Antibody variants against a DUF4258 domain-containing protein

The target was a DUF4258 domain-containing protein from Bacillaceae, or possibly one domain of it, with the sequence: MFDKKQLKDFMKERFSLTVDTRMIGEETVLLYHEELDESLISKDMLQQLPNPVLFQTYIYNKQSEWIIGVALESETNNPLFLICLKDGERVYSRNLK

The starting binder was an antibody Fv with the sequence: VH: QVQLQESGPGLVKPSETLSLTCTVSGFSVSDGVWHWVRQAPGKGLEWLGVIGGSGTTHYNTPFTSRLTISVDTSKNQFSLKLSSVTAADTAVYYCARRKQLALDHWGQGTLVTVSS VL: EIVLTQSPDFQSVTPKEKVTITCRASQSVRSQLHWYQQKPDQSPKLLIKHASTLESGIPSRFSGSGSGTDFTLTINSLEAEDAATYYCQQTMTPPITFGQGTKLEIK

Numbering runs sequentially along each chain and follows no antibody scheme. Binder residues are marked VH or VL, and residues without a chain label belong to the target. Nothing was tested in the laboratory, so all structures and effects on binding are computational predictions.

The site comprised a strand from Glu26 to Leu31, the loop residue Tyr32, the helical residues Glu34 and Glu35, and nearby Asn51, Pro52 and Leu54. In the starting model, VH Val33, VH Val50, VH Thr56 and VH His58 surrounded Tyr32, while CDR-H2 hydrogen-bonded to Glu34. VH Arg98 formed a salt bridge with Glu35, and CDR-L1 met the strand at Glu27 and Thr28. Each variant was built on and compared with the best design up to that point, called the reference.

The first variant, VH G53Y, gave a large predicted loss. VH Gly53 in CDR-H2 had hydrogen-bonded to Glu34 through its backbone, but with tyrosine there the antibody could not be placed reliably. A backbone lying so close to the target probably left little room for an aromatic ring.

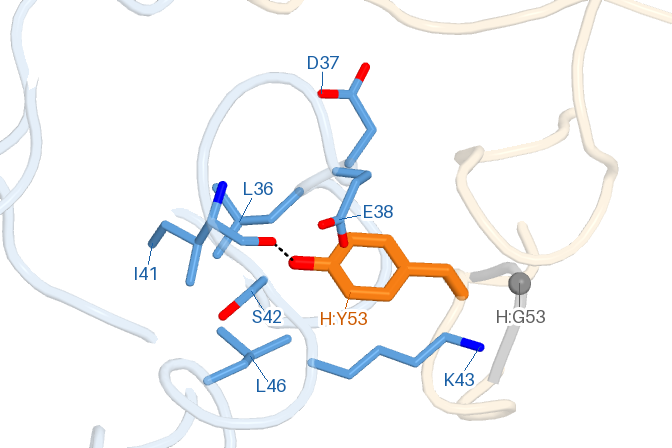
VH G53Y near target Leu36, Asp37, Glu38 and Ile41, with the old binder laid onto the new pose, the old side chain gray, the new one orange and target residues blue. Dashes in these pictures mark polar contacts in a single prediction; the text goes by what most predictions agree on, which may be fewer bonds.

With VH S30G, G53E and S54G together, computed binding went down sharply. VH Ser30 had only grazed Glu34, whereas VH Gly53 and VH Ser54 had hydrogen-bonded to it, the latter also to Asn51. No dependable binding geometry remained. Placing a carboxylate beside Glu34 and removing the VH Ser54 hydroxyl were both plausible causes, but their effects could not be separated.

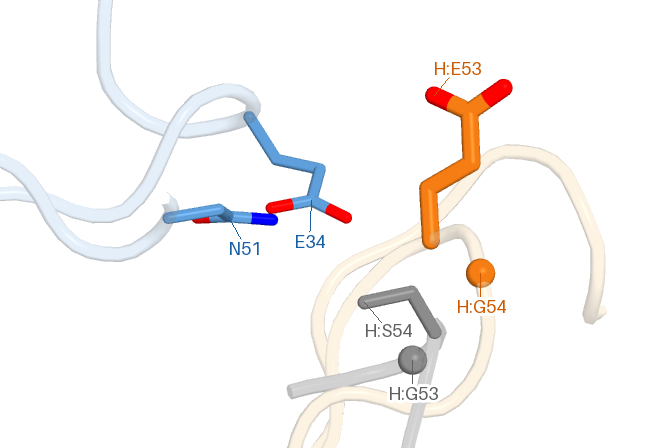
VH S54G and G53E with target Glu34 and Asn51.

VH G32R was predicted to destabilize the complex severely. The CDR-H1 glycine had made only marginal contact with Glu34, yet its replacement left the antibody's position uncertain. Although arginine can complement an acidic surface, the space or backbone freedom afforded by glycine apparently mattered more here.

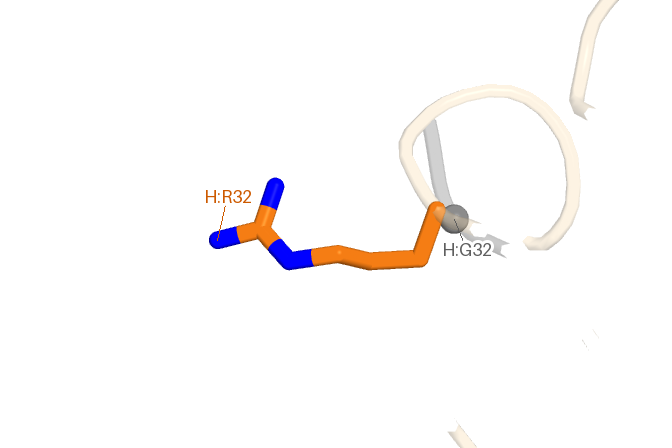
VH G32R, with the old binder laid onto the new pose and no target residue near enough to draw.

The modelled interface deteriorated greatly when VH T56V was paired with VH R98H. Both original residues had rested against Tyr32, and VH Arg98 in CDR-H3 had also bonded to the Leu30 backbone and paired with Glu35. The variant had no well-defined binding mode. Histidine, shorter and mostly uncharged, seemed unlikely to reproduce the arginine's interactions, although the valine may also have contributed.

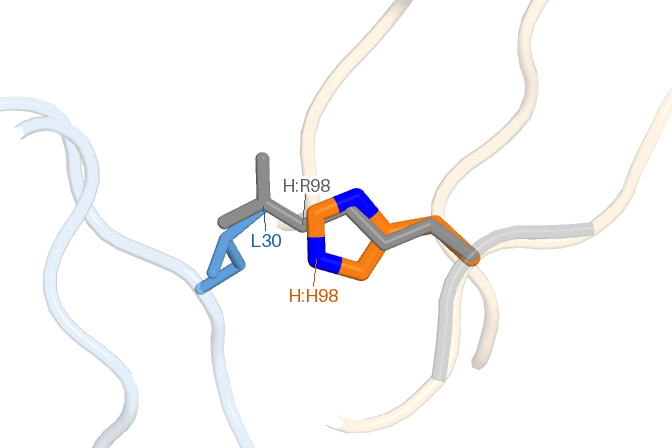
VH R98H with target Leu30, the old binder laid onto the new pose.

Combining VH D31K with VL R30W and I96V produced a predicted gain, and this variant became the reference. In CDR-L1, VL Arg30 had lain against Glu27; the tryptophan covered Glu26 as well, and VL Ser31 gained a hydrogen bond to Glu27. VH Lys31, like the aspartate, only brushed Glu34, and VL position 96 had no persistent target contact before or after. Meanwhile, VH Thr56 lost its packing against Tyr32, and VH His58 lost its hydrogen bond to Tyr32 and its contact with Pro52. Broader coverage of the strand and a more favorable charge near Glu34 may have outweighed these losses, but no single change could be credited.

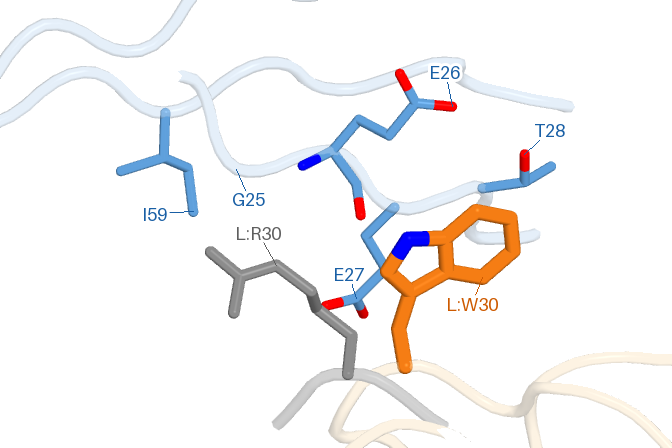
VL R30W with target Gly25, Glu26, Glu27, Thr28 and Ile59.

VL M92L was expected to enhance affinity and was carried forward. The CDR-L3 methionine had contacted Thr28, whereas leucine reached both Thr28 and Val29. VL Trp30 also settled against Thr28 and VL Ser31 added a backbone hydrogen bond to Glu27, although VL Gln32 no longer packed against that glutamate. The branched side chain may have seated VL more snugly along the strand.

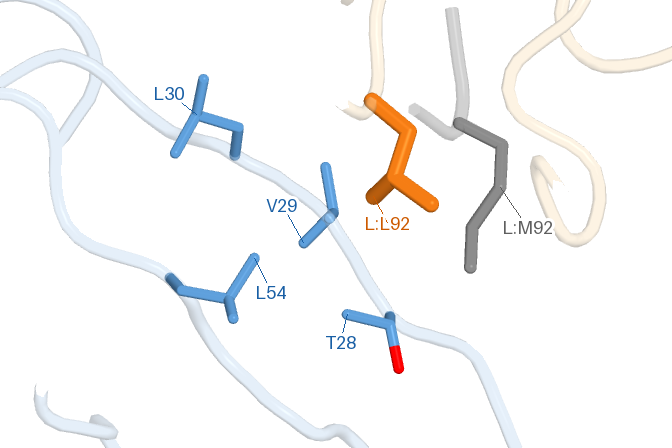
VL M92L with target Thr28, Val29, Leu30 and Leu54.

VH G52L with VL L92T brought a large predicted loss. In the reference, VH Gly52 had skimmed Glu34 and VL Leu92 had covered Thr28 and Val29; the variant yielded no trustworthy arrangement of the complex. Crowding in CDR-H2, reduced nonpolar contact with the strand, or both could have been responsible.

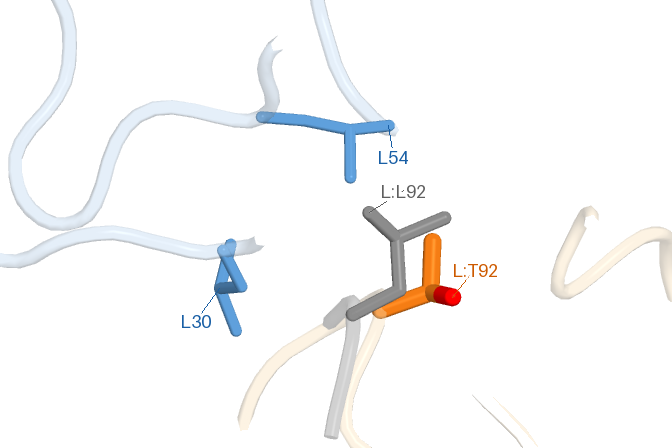
VL L92T with target Leu30 and Leu54, the old binder laid onto the new pose.

VH G52A left computed binding essentially unchanged and was not retained. Alanine kept the faint contact with Glu34 and just reached Tyr32, while VH Thr56 lost its packing against Asn51. A methyl group thus appeared to fit, though without net benefit in this background.

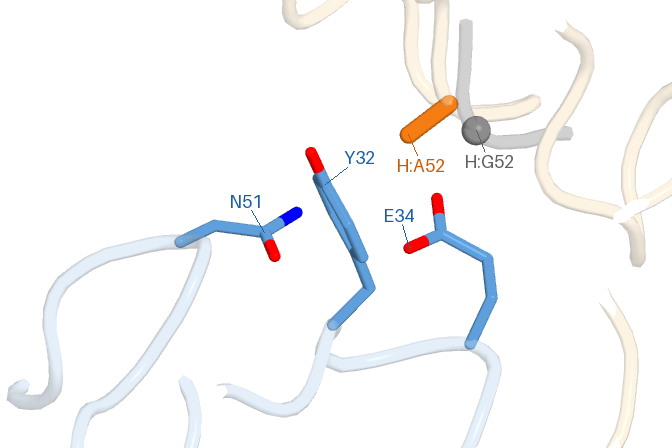
VH G52A with target Tyr32, Glu34 and Asn51.

VH R98I was expected to reduce affinity greatly. Arginine had hydrogen-bonded to the Leu30 backbone, lain against Tyr32 and Glu35, and formed the salt bridge with Glu35. With isoleucine, no reliable complex emerged. Together with the histidine variant, this single change suggested that the position needed arginine's reach, positive charge and hydrogen-bond donors.

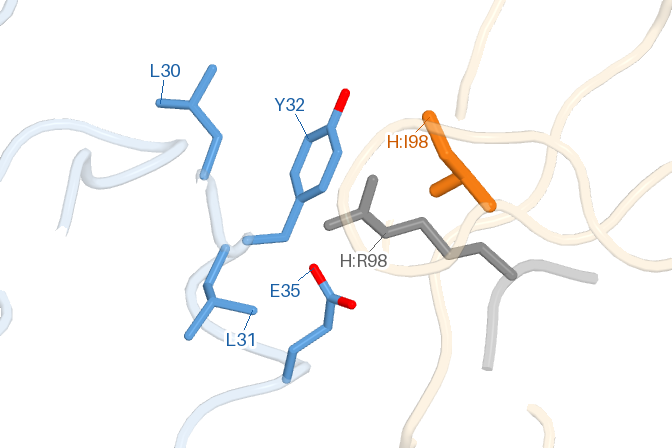
VH R98I with target Leu30, Leu31, Tyr32 and Glu35.

When VH G53K was combined with VL W30R, computed binding went down steeply. The glycine had bonded to Glu34 and the tryptophan had spanned Glu26 to Thr28, but the variant's contacts could not be assigned with confidence. Since the starting design had accommodated VL Arg30, the lysine was the likelier cause, though it was not tested alone. Aromatic, acidic and basic replacements of VH Gly53 had all accompanied large losses, pointing to a constraint of space or backbone shape more than charge.

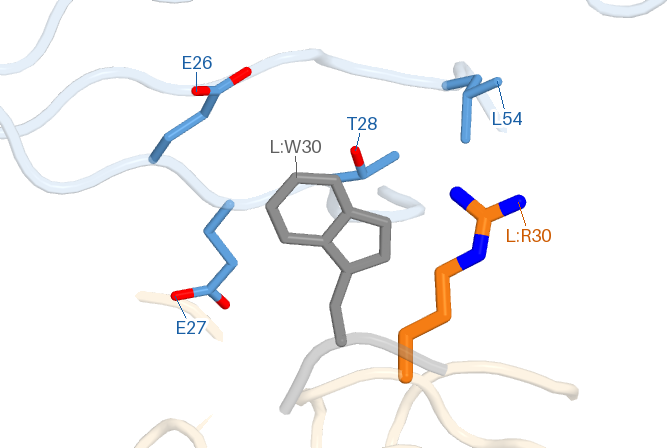
VL W30R with target Glu26, Glu27, Thr28 and Leu54.

With VH L101Q the modelled interface improved, giving a new reference. This CDR-H3 residue lay against Val29 both as leucine and as glutamine, so the contacts did not explain the gain. An amide may simply have suited the polar surroundings better while preserving the packing.

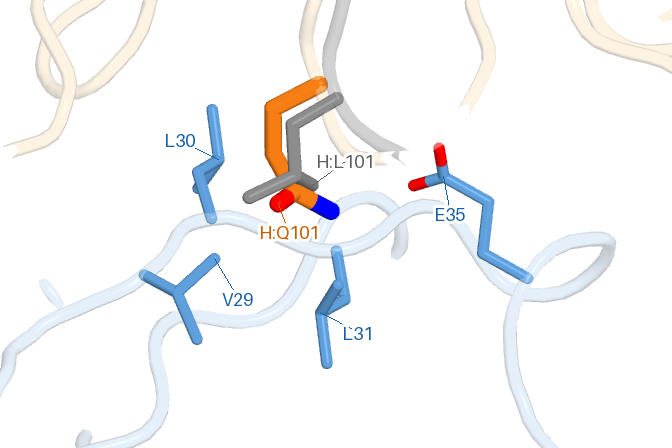
VH L101Q with target Val29, Leu30, Leu31 and Glu35.

VH V33F was predicted to destabilize the complex strongly. The CDR-H1 valine had fitted against Tyr32 and Glu35, whereas the phenylalanine variant found no convincing placement. The larger ring probably overfilled a space suited to a compact side chain.

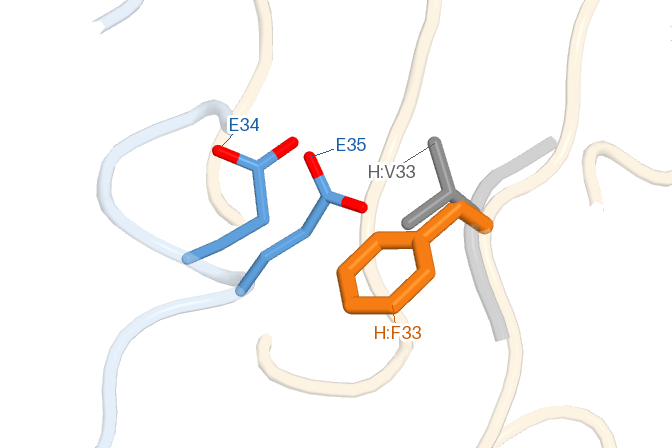
VH V33F with target Glu34 and Glu35, the old binder laid onto the new pose.

VH G52A, now accompanied by VL P95L, made computed binding go up, and both changes entered the reference. Where glycine had only skimmed Glu34, alanine packed against Tyr32. Neither residue at VL position 95 held a lasting target contact, but neighboring VL Pro94 gained contact with Pro52, while VL Leu92 lost contact with Val29. Replacing the proline may have let CDR-L3 shift. Because the alanine alone had been neutral in an earlier reference, the gain could have reflected the leucine, the pairing or the altered background.

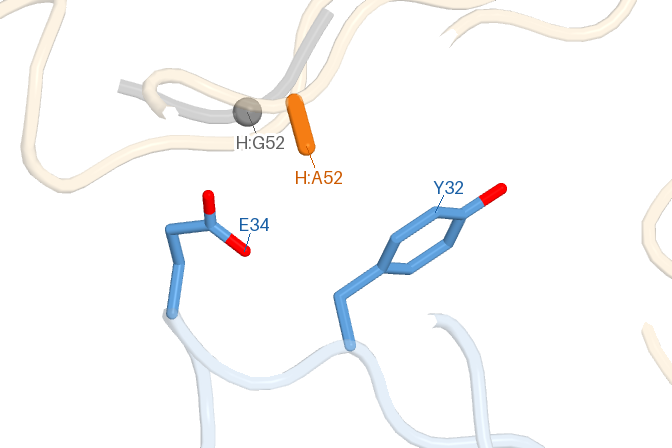
VH G52A with target Tyr32 and Glu34.

VL P94V gave neither a clear predicted gain nor a loss, so the reference stood. Valine lay against Leu30 and Pro52 as proline had, and VH His58 gained a hydrogen bond to the Asn51 backbone. Either small nonpolar residue seemed adequate at this CDR-L3 position.

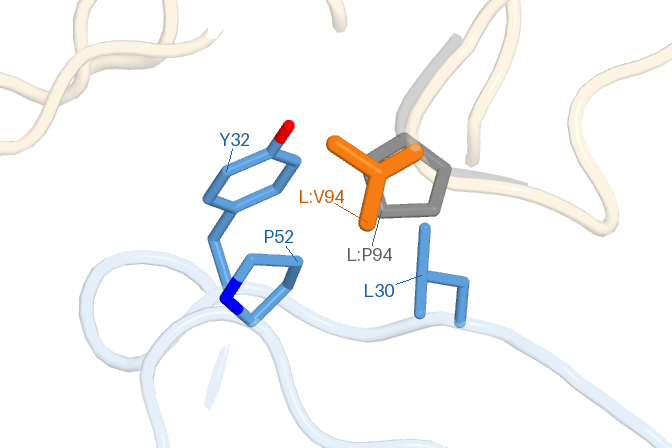
VL P94V with target Leu30, Tyr32 and Pro52.

After VL V29A, expected affinity stayed about the same, and the change was not kept. The CDR-L1 valine had made a glancing contact with Glu27, and alanine made no consistent contact at all, suggesting that this side chain contributed little to the interface.

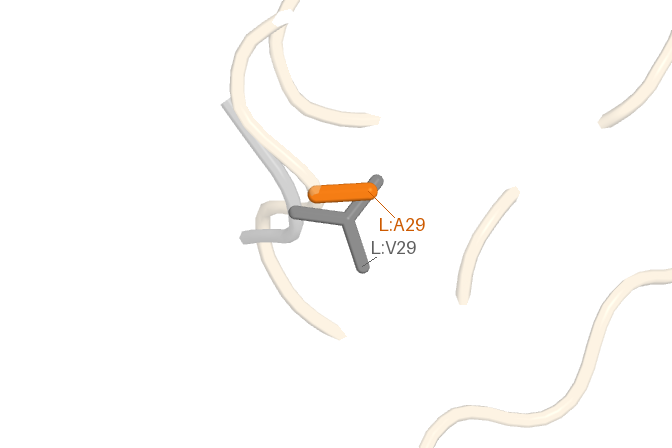
VL V29A, with no target residue near enough to draw.

VL Q32Y caused the modelled interface to deteriorate substantially. The CDR-L1 glutamine had hydrogen-bonded to Glu27 and the Thr28 backbone while resting against Val29. Tyrosine still bonded to Glu27 and packed against Glu27 and Val29, but the bond to the Thr28 backbone disappeared. So did the contact of VH Gln101 with Val29, the hydrogen bond from VL Trp30 to Thr28, and the backbone bond from VL Ser31 to Glu27. The bulkier ring appeared to have displaced its neighbors from the strand.

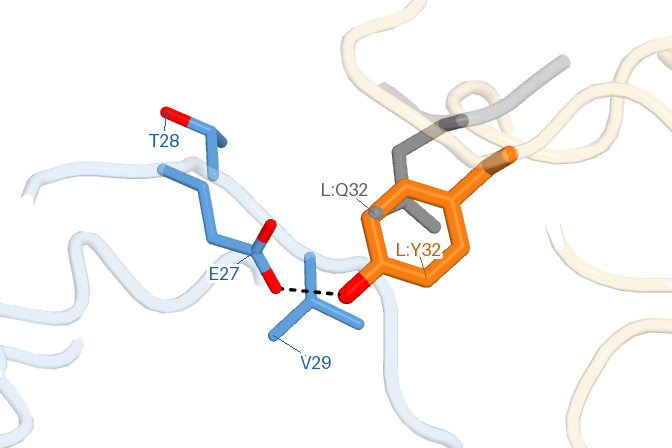
VL Q32Y with target Glu27, Thr28 and Val29.

The best design overall carried VH D31K, G52A and L101Q together with VL R30W, M92L, P95L and I96V. It showed a large predicted gain over the start, and its interface was modelled with confidence.

Its sequence was: VH: QVQLQESGPGLVKPSETLSLTCTVSGFSVSKGVWHWVRQAPGKGLEWLGVIAGSGTTHYNTPFTSRLTISVDTSKNQFSLKLSSVTAADTAVYYCARRKQQALDHWGQGTLVTVSS VL: EIVLTQSPDFQSVTPKEKVTITCRASQSVWSQLHWYQQKPDQSPKLLIKHASTLESGIPSRFSGSGSGTDFTLTINSLEAEDAATYYCQQTLTPLVTFGQGTKLEIK

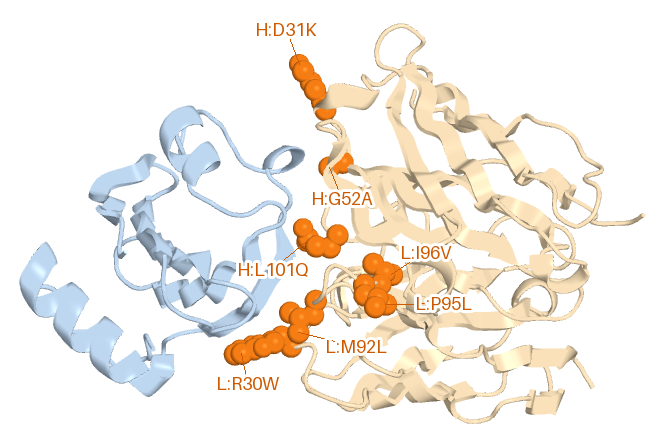
The whole final complex, with the target pale blue, the binder pale orange and side chains that differ from the start as orange spheres.

Taken together, the predictions favored a binder that held Tyr32, Glu34 and Glu35 with VH and followed the adjoining strand with VL. In VH, they favored arginine at 98 to reach Glu35 and the Leu30 backbone, compact nonpolar residues at 33 and 50 against Tyr32, and glycine or alanine at 52. VH Gly53 and VH Ser54 supplied the hydrogen bonds to Glu34, and glutamine was preferred to leucine at VH position 101. In VL, the favored arrangement had tryptophan at 30 across Glu26 to Thr28, serine at 31 and glutamine at 32 for hydrogen bonds to the strand, leucine at 92 against Thr28, and proline or valine at 94 against Leu30 and Pro52. The predictions argued against replacing VH Arg98 and against adding bulk at VH positions 32, 33 and 53, at VL position 32 and possibly beyond alanine at VH position 52. Even on this acidic site, they did not favor a positive side chain where the binder approached through a glycine.